Substitutions in a minibinder against a DUF6878 domain-containing protein

The target was a DUF6878 domain-containing protein from Sphingomonadales.

Target sequence: MVRPTPSLEELPMVDMSQALADFERARAESRVRVTTKIDRLKHAVLAPLRELGITSVEIAFDGYGDSGAVERIFSYDAENQESELPEEAVVLLEGDDTARETSLRSALEELTYAALELHHPGWENNDGAGGALEIDVAQGSFMLDCKLRYTAYDDHYDEL

Starting binder sequence: MPRKRFSLEQFDTSGVPPEVAEQVVEIMNELGAERDMDNSELFSRISEFLEFVRGIYEELRRRQ

Predicted complex (target, then binder):
């Protein structure tokens, strides 16, 4: 016999203290996993970028509603001339004696999404966010510039 | 930038009972103040916790 699915208002109240503790533990575990992924991706992209003579990269993203994506990748050489990002294969180590091949472009996109997941989960929801991941290849510097949006009201109250 | 307390309408609360969603936002606003979270960190943490709680209720619906 199949039990009927209760409505949301009929479901039991969750123990919020336990839920918060479980959430914080799960979040801590996820943050370790994502940090490890970021480190592997940073390693995978720096050497190919240097070999290609690229000195800086900018990965632009935008998200709104429940949709978000990397919009463009800009790369620049030592003479500060923009060049197209070459289709270059990179090998990404997975950490359990496995590796996969991906493109340099896909690795840069994955890195951007991982950074957003770590620092700004939910960035694509509601009012969303926009910005860029900025890479200084020579210094090995990765900076996430994210502008989160939200609605604010400026209330006025006037007597006639 | 002044410290912000977020309100329920700024989040997707589908799949979560209204009174539970209110508790999530209130608990996190208080935690954010206690831990001196900046506005972007607090917004992200509320979004994450709501999603976590949504997952609990989706599992409860499947098992009922």
């Amino acid at each position: 016999m199949v039990r009927p699915t209760p409505s949301l208002e009929e479901l039991p109240m969750v123990d919020m203290s336990q839920a918060l503790a479980d959430f914080e533990r799960a979040r801590a575990e996820s943050r370790v996993r994502v940090t490890t992924k970021i480190d592997r991706l940073k390693h995978a992209v720096l050497a190919p970028l240097r070999e290609l003579g690229i000195t800086s990269v900018e990965i632009a993203f935008d998200g709104y509603g429940d949709s978000g994506a990397v919009e463009r990748i800009f790369s620049y050489d030592a003479e500060n001339q923009e060049s197209e990002l070459p289709e270059e294969a990179v090998v990404l180590l997975e950490g359990d004696d496995t590796a996969r091949e991906t493109s340099l472009r896909s690795a840069l996109e994955e890195l951007t999404y991982a950074a957003l997941e770590l620092h700004h989960p939910g960035w694509e929801n509601n009012d969303g966010a926009g910005g860029a991941l900025e890479i200084d290849v020579a210094q090995g510097s990765f900076m996430l510039d994210c502008k989160l949006r939200y609605t604010a009201y400026d209330d006025h109250y006037d007597e006639l | 930038m002044p410290r912000k307390r977020f309100s329920l309408e700024q989040f997707d609360t589908s799949g979560v009972p209204p009174e539970v969603a209110e508790q999530v936002v209130e608990i996190m606003n208080e935690l954010g103040a206690e831990r001196d979270m900046d506005n972007s960190e607090l917004f992200s943490r509320i979004s994450e916790f709501l999603e976590f709680v949504r997952g609990i209720y989706e599992e409860l619906r499947r098992r009922q």

All structures and outcomes described here were predicted by a model, and none was tested experimentally.

1. The first mutant changed binder lysine 4 to isoleucine, aspartate 12 to proline, glutamine 23 to methionine and phenylalanine 49 to glutamine. Lys4 and Asp12 had grazed target Tyr150 and Asn126, respectively. Gln23, in the first helix, had rested against target Met16, and Phe49, in the second, against target Met16, Ala19, Leu20 and Phe23. The predicted interface was much less stable, leaving the starting design as the current lead. No reliable pose emerged, possibly because a polar amide suited the hydrophobic patch under Phe49 poorly.

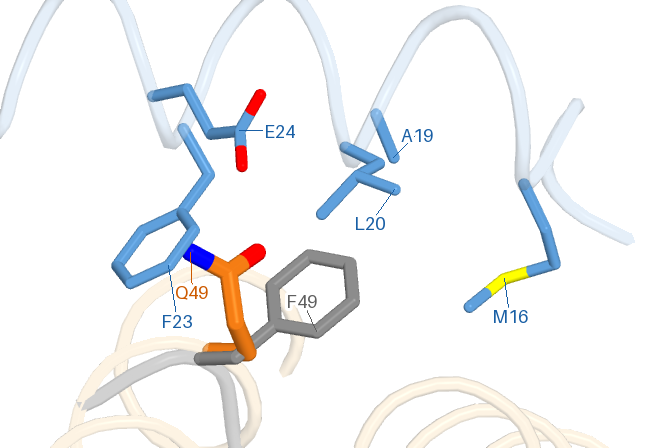
Phenylalanine 49 to glutamine, overlaid on the earlier pose near target Met16, Leu20 and Phe23, with the old side chain gray, the new one orange and target residues blue. In every panel, a dashed line is a polar contact in that particular model; the text follows the consensus of the predictions, so the two can differ.

2. This mutant changed glutamine 10 to asparagine, phenylalanine 52 to leucine, tyrosine 57 to arginine and glutamine 64 to arginine. Gln10 had made a backbone hydrogen bond with target Asn126, and Phe52 had covered target Asp22 and Phe23. Tyr57 had lain against target Leu11 and Val14, hydrogen bonding to the target backbone at Pro12 and Val14, while Gln64 met target Pro6. The modelled complex was far less stable, and the mutant was dropped. It could not be placed confidently, although losing aromatic packing may have contributed.

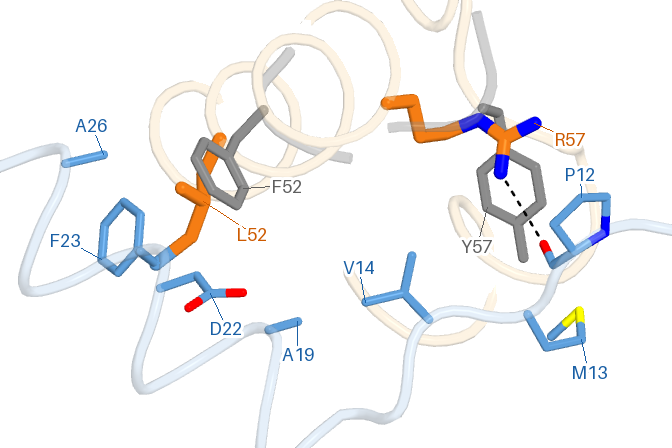
Phenylalanine 52 to leucine and tyrosine 57 to arginine, with target Pro12, Val14, Asp22 and Phe23.

3. Glycine 15 to tyrosine and valine 16 to methionine, both at loop sites skimming target Leu8, accompanied glutamate 19 to tryptophan and arginine 61 to tyrosine. Glu19 had touched target Met13, and Arg61 target Leu11. Predicted affinity was about unchanged, and the current lead stood. Trp19 and Tyr61 kept those partners and reached target Glu9 and Thr5, respectively, but binder Val20 lost target Met13. Extra bulk along this target loop apparently offered little net gain.

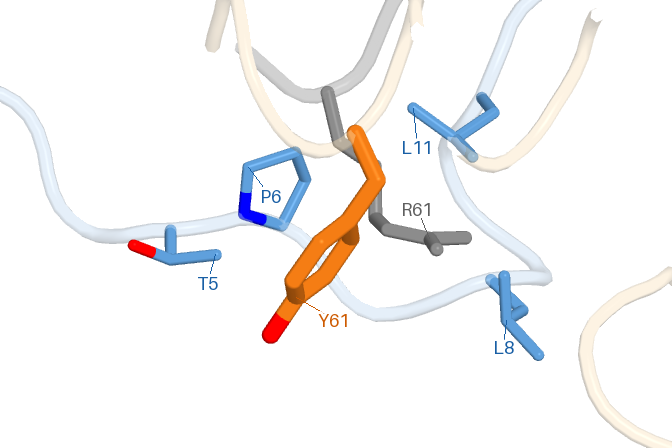
Arginine 61 to tyrosine, with target Thr5, Pro6, Leu8 and Leu11.

4. The substitutions were lysine 4 to phenylalanine, glutamate 19 to proline, glutamate 48 to glutamine and phenylalanine 49 to tyrosine. Lys4 had grazed target Tyr150, Glu19 had met target Met13, and Phe49 had occupied the hydrophobic patch. Glu48 had touched target Phe23 and Pro121 and formed a salt bridge with target Arg27. The mutant was predicted to bind less tightly than the current lead and was discarded. Phe4 reached target Ala152 and Asp154, and Tyr49 hydrogen bonded to the target backbone at Met16 and Leu20, but Gln48 lost the bridge and Pro19 scarcely met target Met13. Proline may have disturbed the first helix, or the added hydroxyl may have fitted the patch poorly.

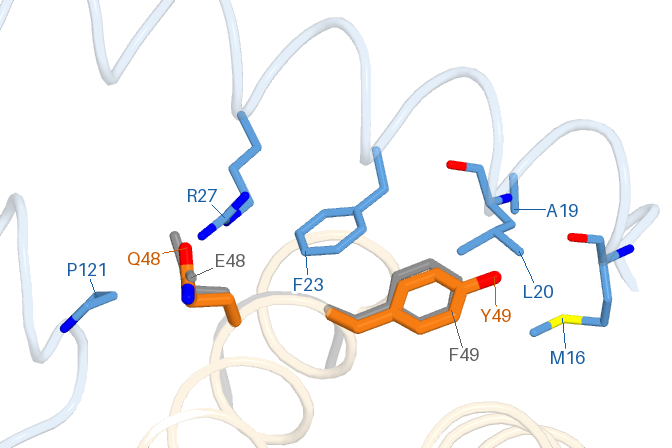
Phenylalanine 49 to tyrosine and glutamate 48 to glutamine, with target Met16, Leu20, Phe23 and Arg27.

5. This mutant combined lysine 4 to arginine, phenylalanine 43 to histidine, arginine 45 to phenylalanine and serine 47 to alanine. Arg45 had lain against target Phe23 and the like-charged Arg27, while Lys4, Phe43 and Ser47 only brushed target Tyr150, Asn126 and Pro121, respectively. According to the model, these substitutions likely had little effect on binding, and none was kept. Phe45 retained both partners, and the other sites made no persistent contact. Relieving the charge repulsion thus seemed to matter little.

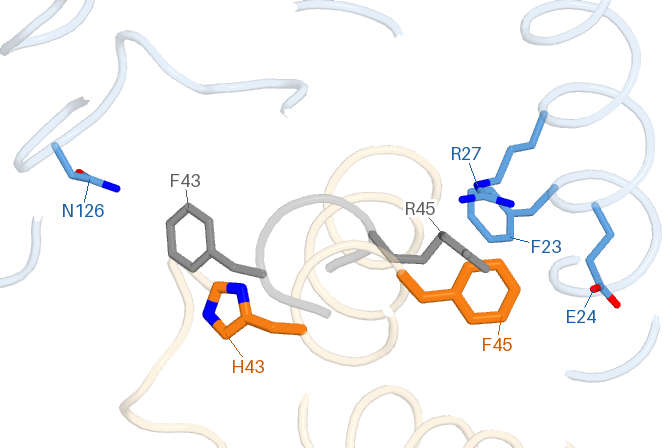
Arginine 45 to phenylalanine and phenylalanine 43 to histidine, with target Phe23, Glu24, Arg27 and Asn126.

6. Glutamine 10 to valine, at the backbone hydrogen bond with target Asn126, was paired with phenylalanine 52 to aspartate, over target Asp22 and Phe23. Predicted binding went down sharply, and the pair was rejected. No dependable pose was found. Aspartate would have removed aromatic packing and set a negative charge beside target Asp22, but both mutants that lost Phe52 also lost Gln10, so their roles could not be separated.

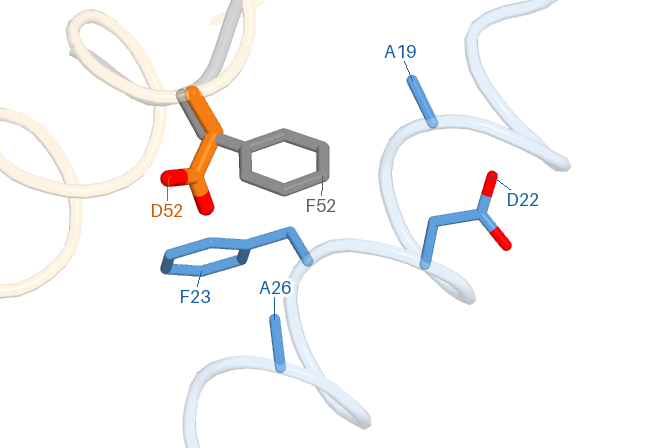
Phenylalanine 52 to aspartate, overlaid on the earlier pose near target Ala19, Asp22 and Phe23.

7. Methionine 37 to valine altered a loop residue without a lasting target contact, and arginine 45 to leucine altered the neighbor of target Phe23 and Arg27. The modelled interface was plausibly as stable as before, so the current lead remained. Leu45 touched only target Arg27, and binder Ser44 lost target Pro121. A positive charge at position 45 again appeared dispensable in this design.

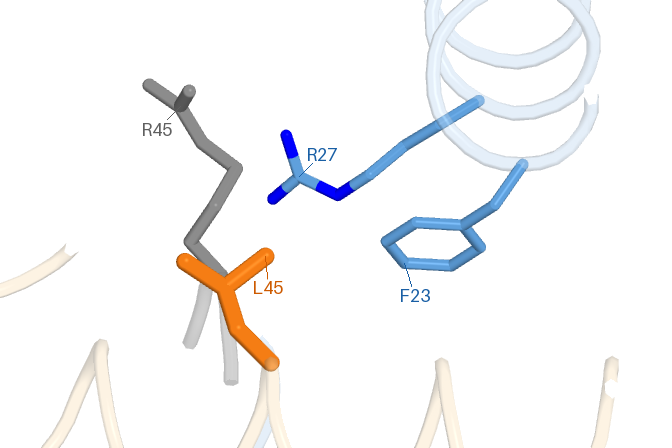
Arginine 45 to leucine, with target Phe23 and Arg27.

8. The next mutant carried phenylalanine 43 to lysine and isoleucine 56 to threonine. Phe43 had brushed target Asn126, and Ile56 had rested on target Val14. The predicted complex was about equally stable, and neither substitution was retained. Lys43 hydrogen bonded to target Asn126, whereas Thr56 hardly reached target Val14 and binder Glu48 lost target Pro121. These changes may have been minor or may have cancelled.

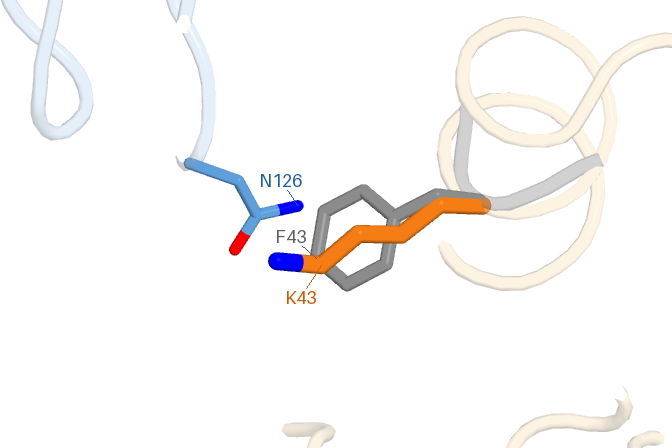
Phenylalanine 43 to lysine beside target Asn126, with the old binder overlaid on the new pose.

9. Tyrosine 57 to valine was combined with glutamine 64 to glutamate. Tyr57 had held the target loop from Leu11 to Val14 through packing and hydrogen bonds, and Gln64 had touched target Pro6. Computed affinity stayed about level, leaving the current lead in place. Val57 met only target Pro12, Glu64 had no stable partner, and binder contacts with target Leu11 and Met13 disappeared. Binder Pro17 and Ile56, however, gained target Pro12 and Ala19, respectively, suggesting that the loop could be held in another way.

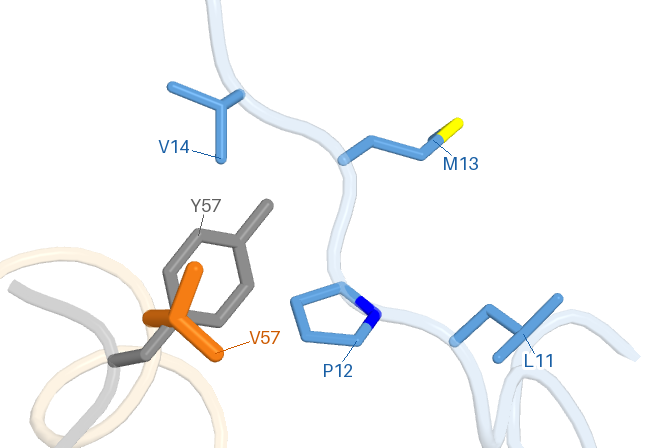
Tyrosine 57 to valine, with target Leu11, Pro12, Met13 and Val14.

10. The substitutions were methionine 1 to proline, phenylalanine 6 to proline, leucine 31 to isoleucine and glutamate 48 to serine. Met1 and Leu31 had grazed target Tyr150 and Glu24, respectively, Phe6 had no regular partner, and Glu48 had bridged to target Arg27 while touching target Phe23 and Pro121. The mutant was predicted to bind more tightly and became the current lead. Pro1 met target Ala152, Ile31 met target Leu20, and Ser48 kept only target Phe23. Binder Glu41 took over the bridge to target Arg27, and binder Arg45 replaced Arg35 opposite target Glu24. Added hydrophobic packing and rearranged charge pairs may both have helped.

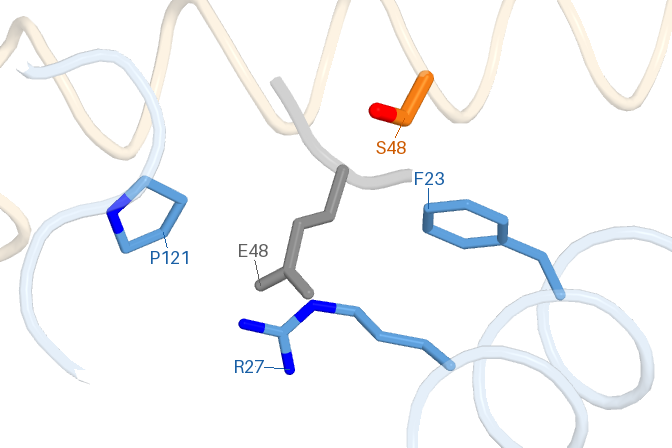
Glutamate 48 to serine, with target Phe23, Arg27 and Pro121.

11. Valine 24 to alanine shortened a first-helix residue that skimmed target Met16, and aspartate 38 to valine replaced a loop residue lying against target Leu148. In the model, the pair likely enhanced binding, and this mutant became the current lead. Both new residues touched those partners only faintly, but binder Met28 and Arg45 now reached target Phe23. The benefit may therefore have been indirect, through closer seating of the helices.

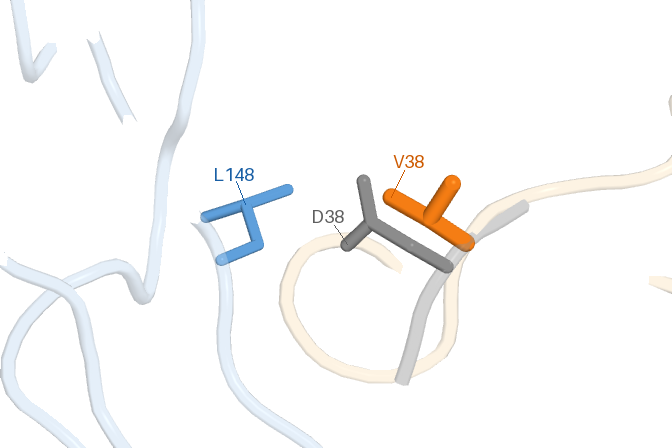
Aspartate 38 to valine, beside target Leu148.

12. This mutant changed glutamine 23 to asparagine and arginine 45 to lysine. Gln23 had rested on target Met16, while Arg45 had touched target Phe23 and Arg27 and bridged to target Glu24. Modelled binding fell steeply, and the current lead was kept. Lys45 preserved its bridge, but Asn23 lost target Met16, binder Ile27 lost target Leu20, and the bridge from binder Glu41 to target Arg27 broke. Since position 45 had tolerated larger changes earlier, the shorter amide at position 23 was the likelier cause.

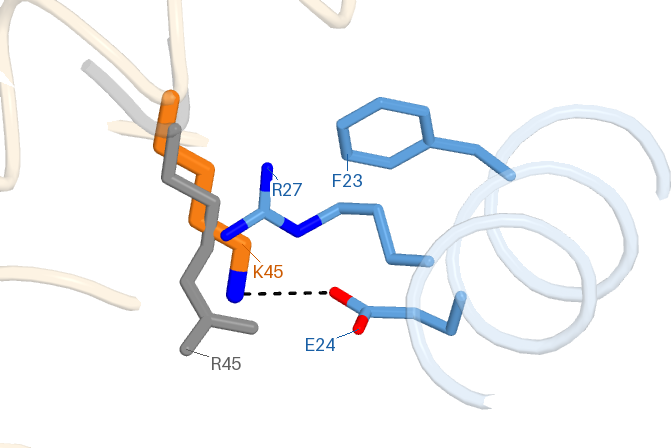
Arginine 45 to lysine, with target Phe23, Glu24 and Arg27.

13. The second helix received glutamate 41 to phenylalanine, phenylalanine 43 to asparagine, arginine 45 to glutamine and phenylalanine 49 to glutamine. Glu41 and Arg45 had bridged to target Arg27 and Glu24, respectively, Phe43 had brushed target Asn126, and Phe49 had covered the hydrophobic patch. The predicted interface was much less stable, and the mutant was set aside. Its placement was uncertain, plausibly because the bridging charges and a central aromatic ring were removed together.

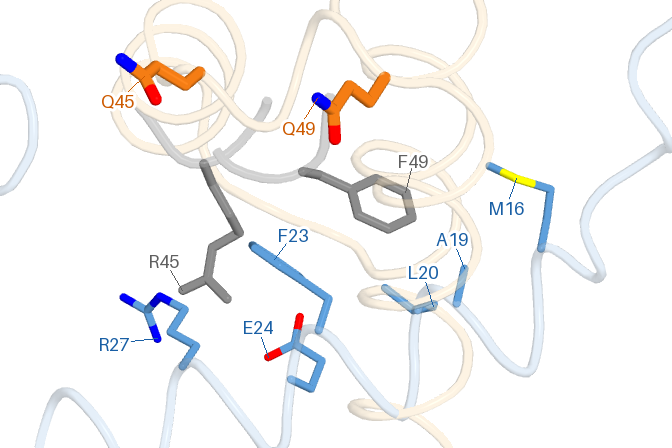
Phenylalanine 49 to glutamine and arginine 45 to glutamine, overlaid on the earlier pose near target Leu20, Phe23, Glu24 and Arg27.

14. This mutant combined glycine 15 to asparagine, glutamine 23 to arginine, isoleucine 27 to leucine and isoleucine 56 to valine. Gly15 had skimmed target Leu8, Gln23 and Ile27 had shared target Met16, Ile27 had also met target Leu20, and Ile56 lay by target Val14. The computed complex was far less stable, so nothing was carried forward. No convincing pose resulted. Positions 15 and 56 had tolerated change before, pointing tentatively to the new charge or altered branching beside target Met16.

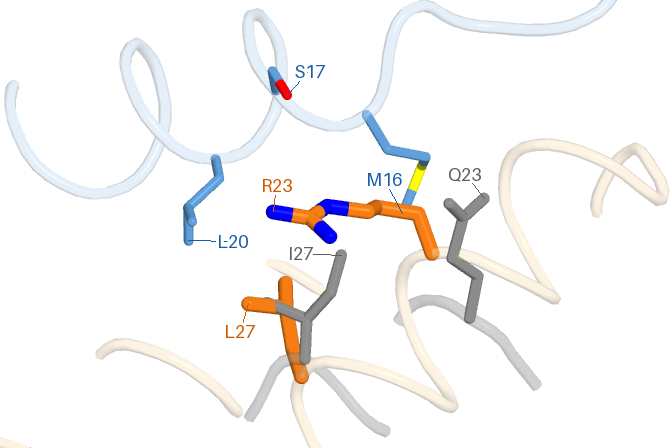
Isoleucine 27 to leucine and glutamine 23 to arginine, overlaid on the earlier pose near target Met16, Ser17 and Leu20.

15. Lysine 4 to glutamine was paired with glutamate 19 to alanine. In the current lead, Lys4 had no consistent partner and Glu19 only grazed target Met13. The pair raised predicted affinity, and the mutant became the current lead. Gln4 remained free and Ala19 settled against target Met13, while binder Phe43 gained target Asn125 and binder Ile56 lost target Val14. A small, helix-favoring residue may have suited the methionine, although neither substitution was tested alone.

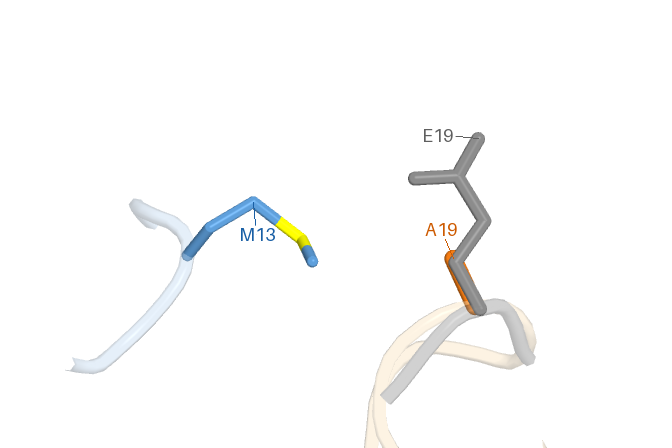
Glutamate 19 to alanine, beside target Met13.

16. Near the binder's C terminus, the substitutions were arginine 61 to lysine and glutamine 64 to arginine. Arg61 had rested on target Leu11, and Gln64 had made a backbone hydrogen bond with target Arg3. The mutant was predicted to bind far less tightly than the current lead and was dropped. The model could not settle on a pose. Repulsion between binder Arg64 and target Arg3 was one possibility, consistent with the earlier tolerance of glutamate there.

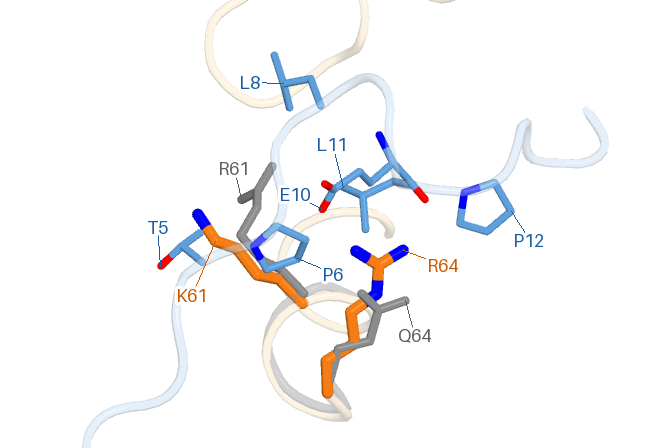
Glutamine 64 to arginine and arginine 61 to lysine, overlaid on the earlier pose near target Pro6, Glu10 and Leu11.

17. This mutant carried valine 16 to phenylalanine, arginine 45 to leucine, serine 48 to glutamate and glutamine 64 to arginine. Val16 had grazed target Leu8, Arg45 had bridged to target Glu24, Ser48 had touched target Phe23, and Gln64 had bonded to target Arg3. The model indicated that binding was likely much diminished, and the current lead stood. Glu48 bridged to target Arg27, and binder Arg35 replaced the lost bridge to target Glu24. However, Arg64 had no stable partner, and binder Pro1, Pro17 and Ile27 lost target Tyr150, Leu8 and Leu20, respectively. The salt bridges apparently could not offset these losses.

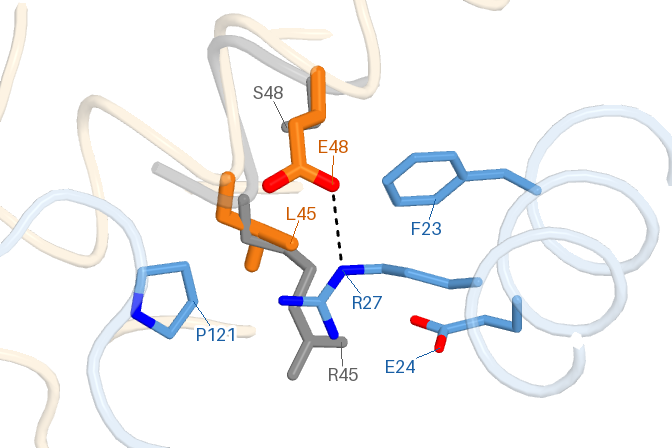
Arginine 45 to leucine and serine 48 to glutamate, with target Phe23, Glu24, Arg27 and Pro121.

The best design was mutant 15, which also carried the substitutions of mutants 10 and 11. It had a confidently modelled interface and was predicted to bind far better than the starting design.

Final binder sequence: PPRQRPSLEQFDTSGVPPAVAEQAVEIMNEIGAERDMVNSELFSRISSFLEFVRGIYEELRRRQ

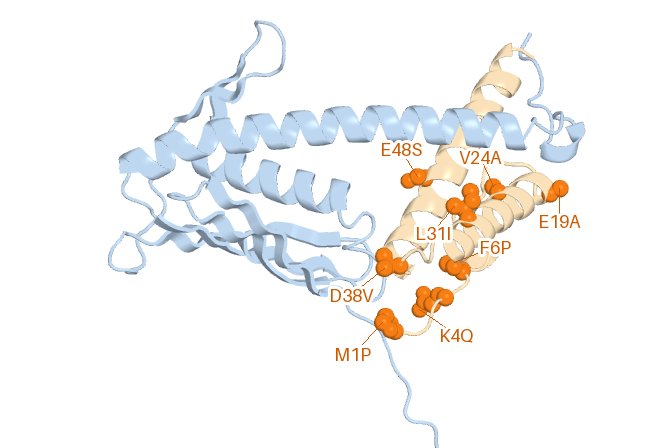
The final complex, with the target pale blue, the binder pale orange and the side chains that differ from the start as orange spheres.

Overall, the predictions favored hydrophobic coverage of target Met16, Ala19, Leu20 and Phe23. Binder Phe49 and Phe52 supplied aromatic rings, supported by Ile27, Met28, Ile31 and the long, neutral Gln23. At the edge of this patch, the favored arrangement paired binder Glu41 with target Arg27 and binder Arg45 with target Glu24, beside a small Ser48. Along the target's N-terminal loop, binder Ala19 and Val20 met Met13, and binder Tyr57 and Arg61 met Leu11, although positions 57 and 61 each accepted an alternative.

The predictions argued against polar replacements for Phe49, loss of Phe52 or Gln10, replacement of Gln23, and arginine at position 64. Every mutant with one of these features fared worse, though each also carried other substitutions. Bulkier residues along the target loop brought no predicted gain, and the designs that advanced had instead added packing against target Leu20, Phe23 and Met13.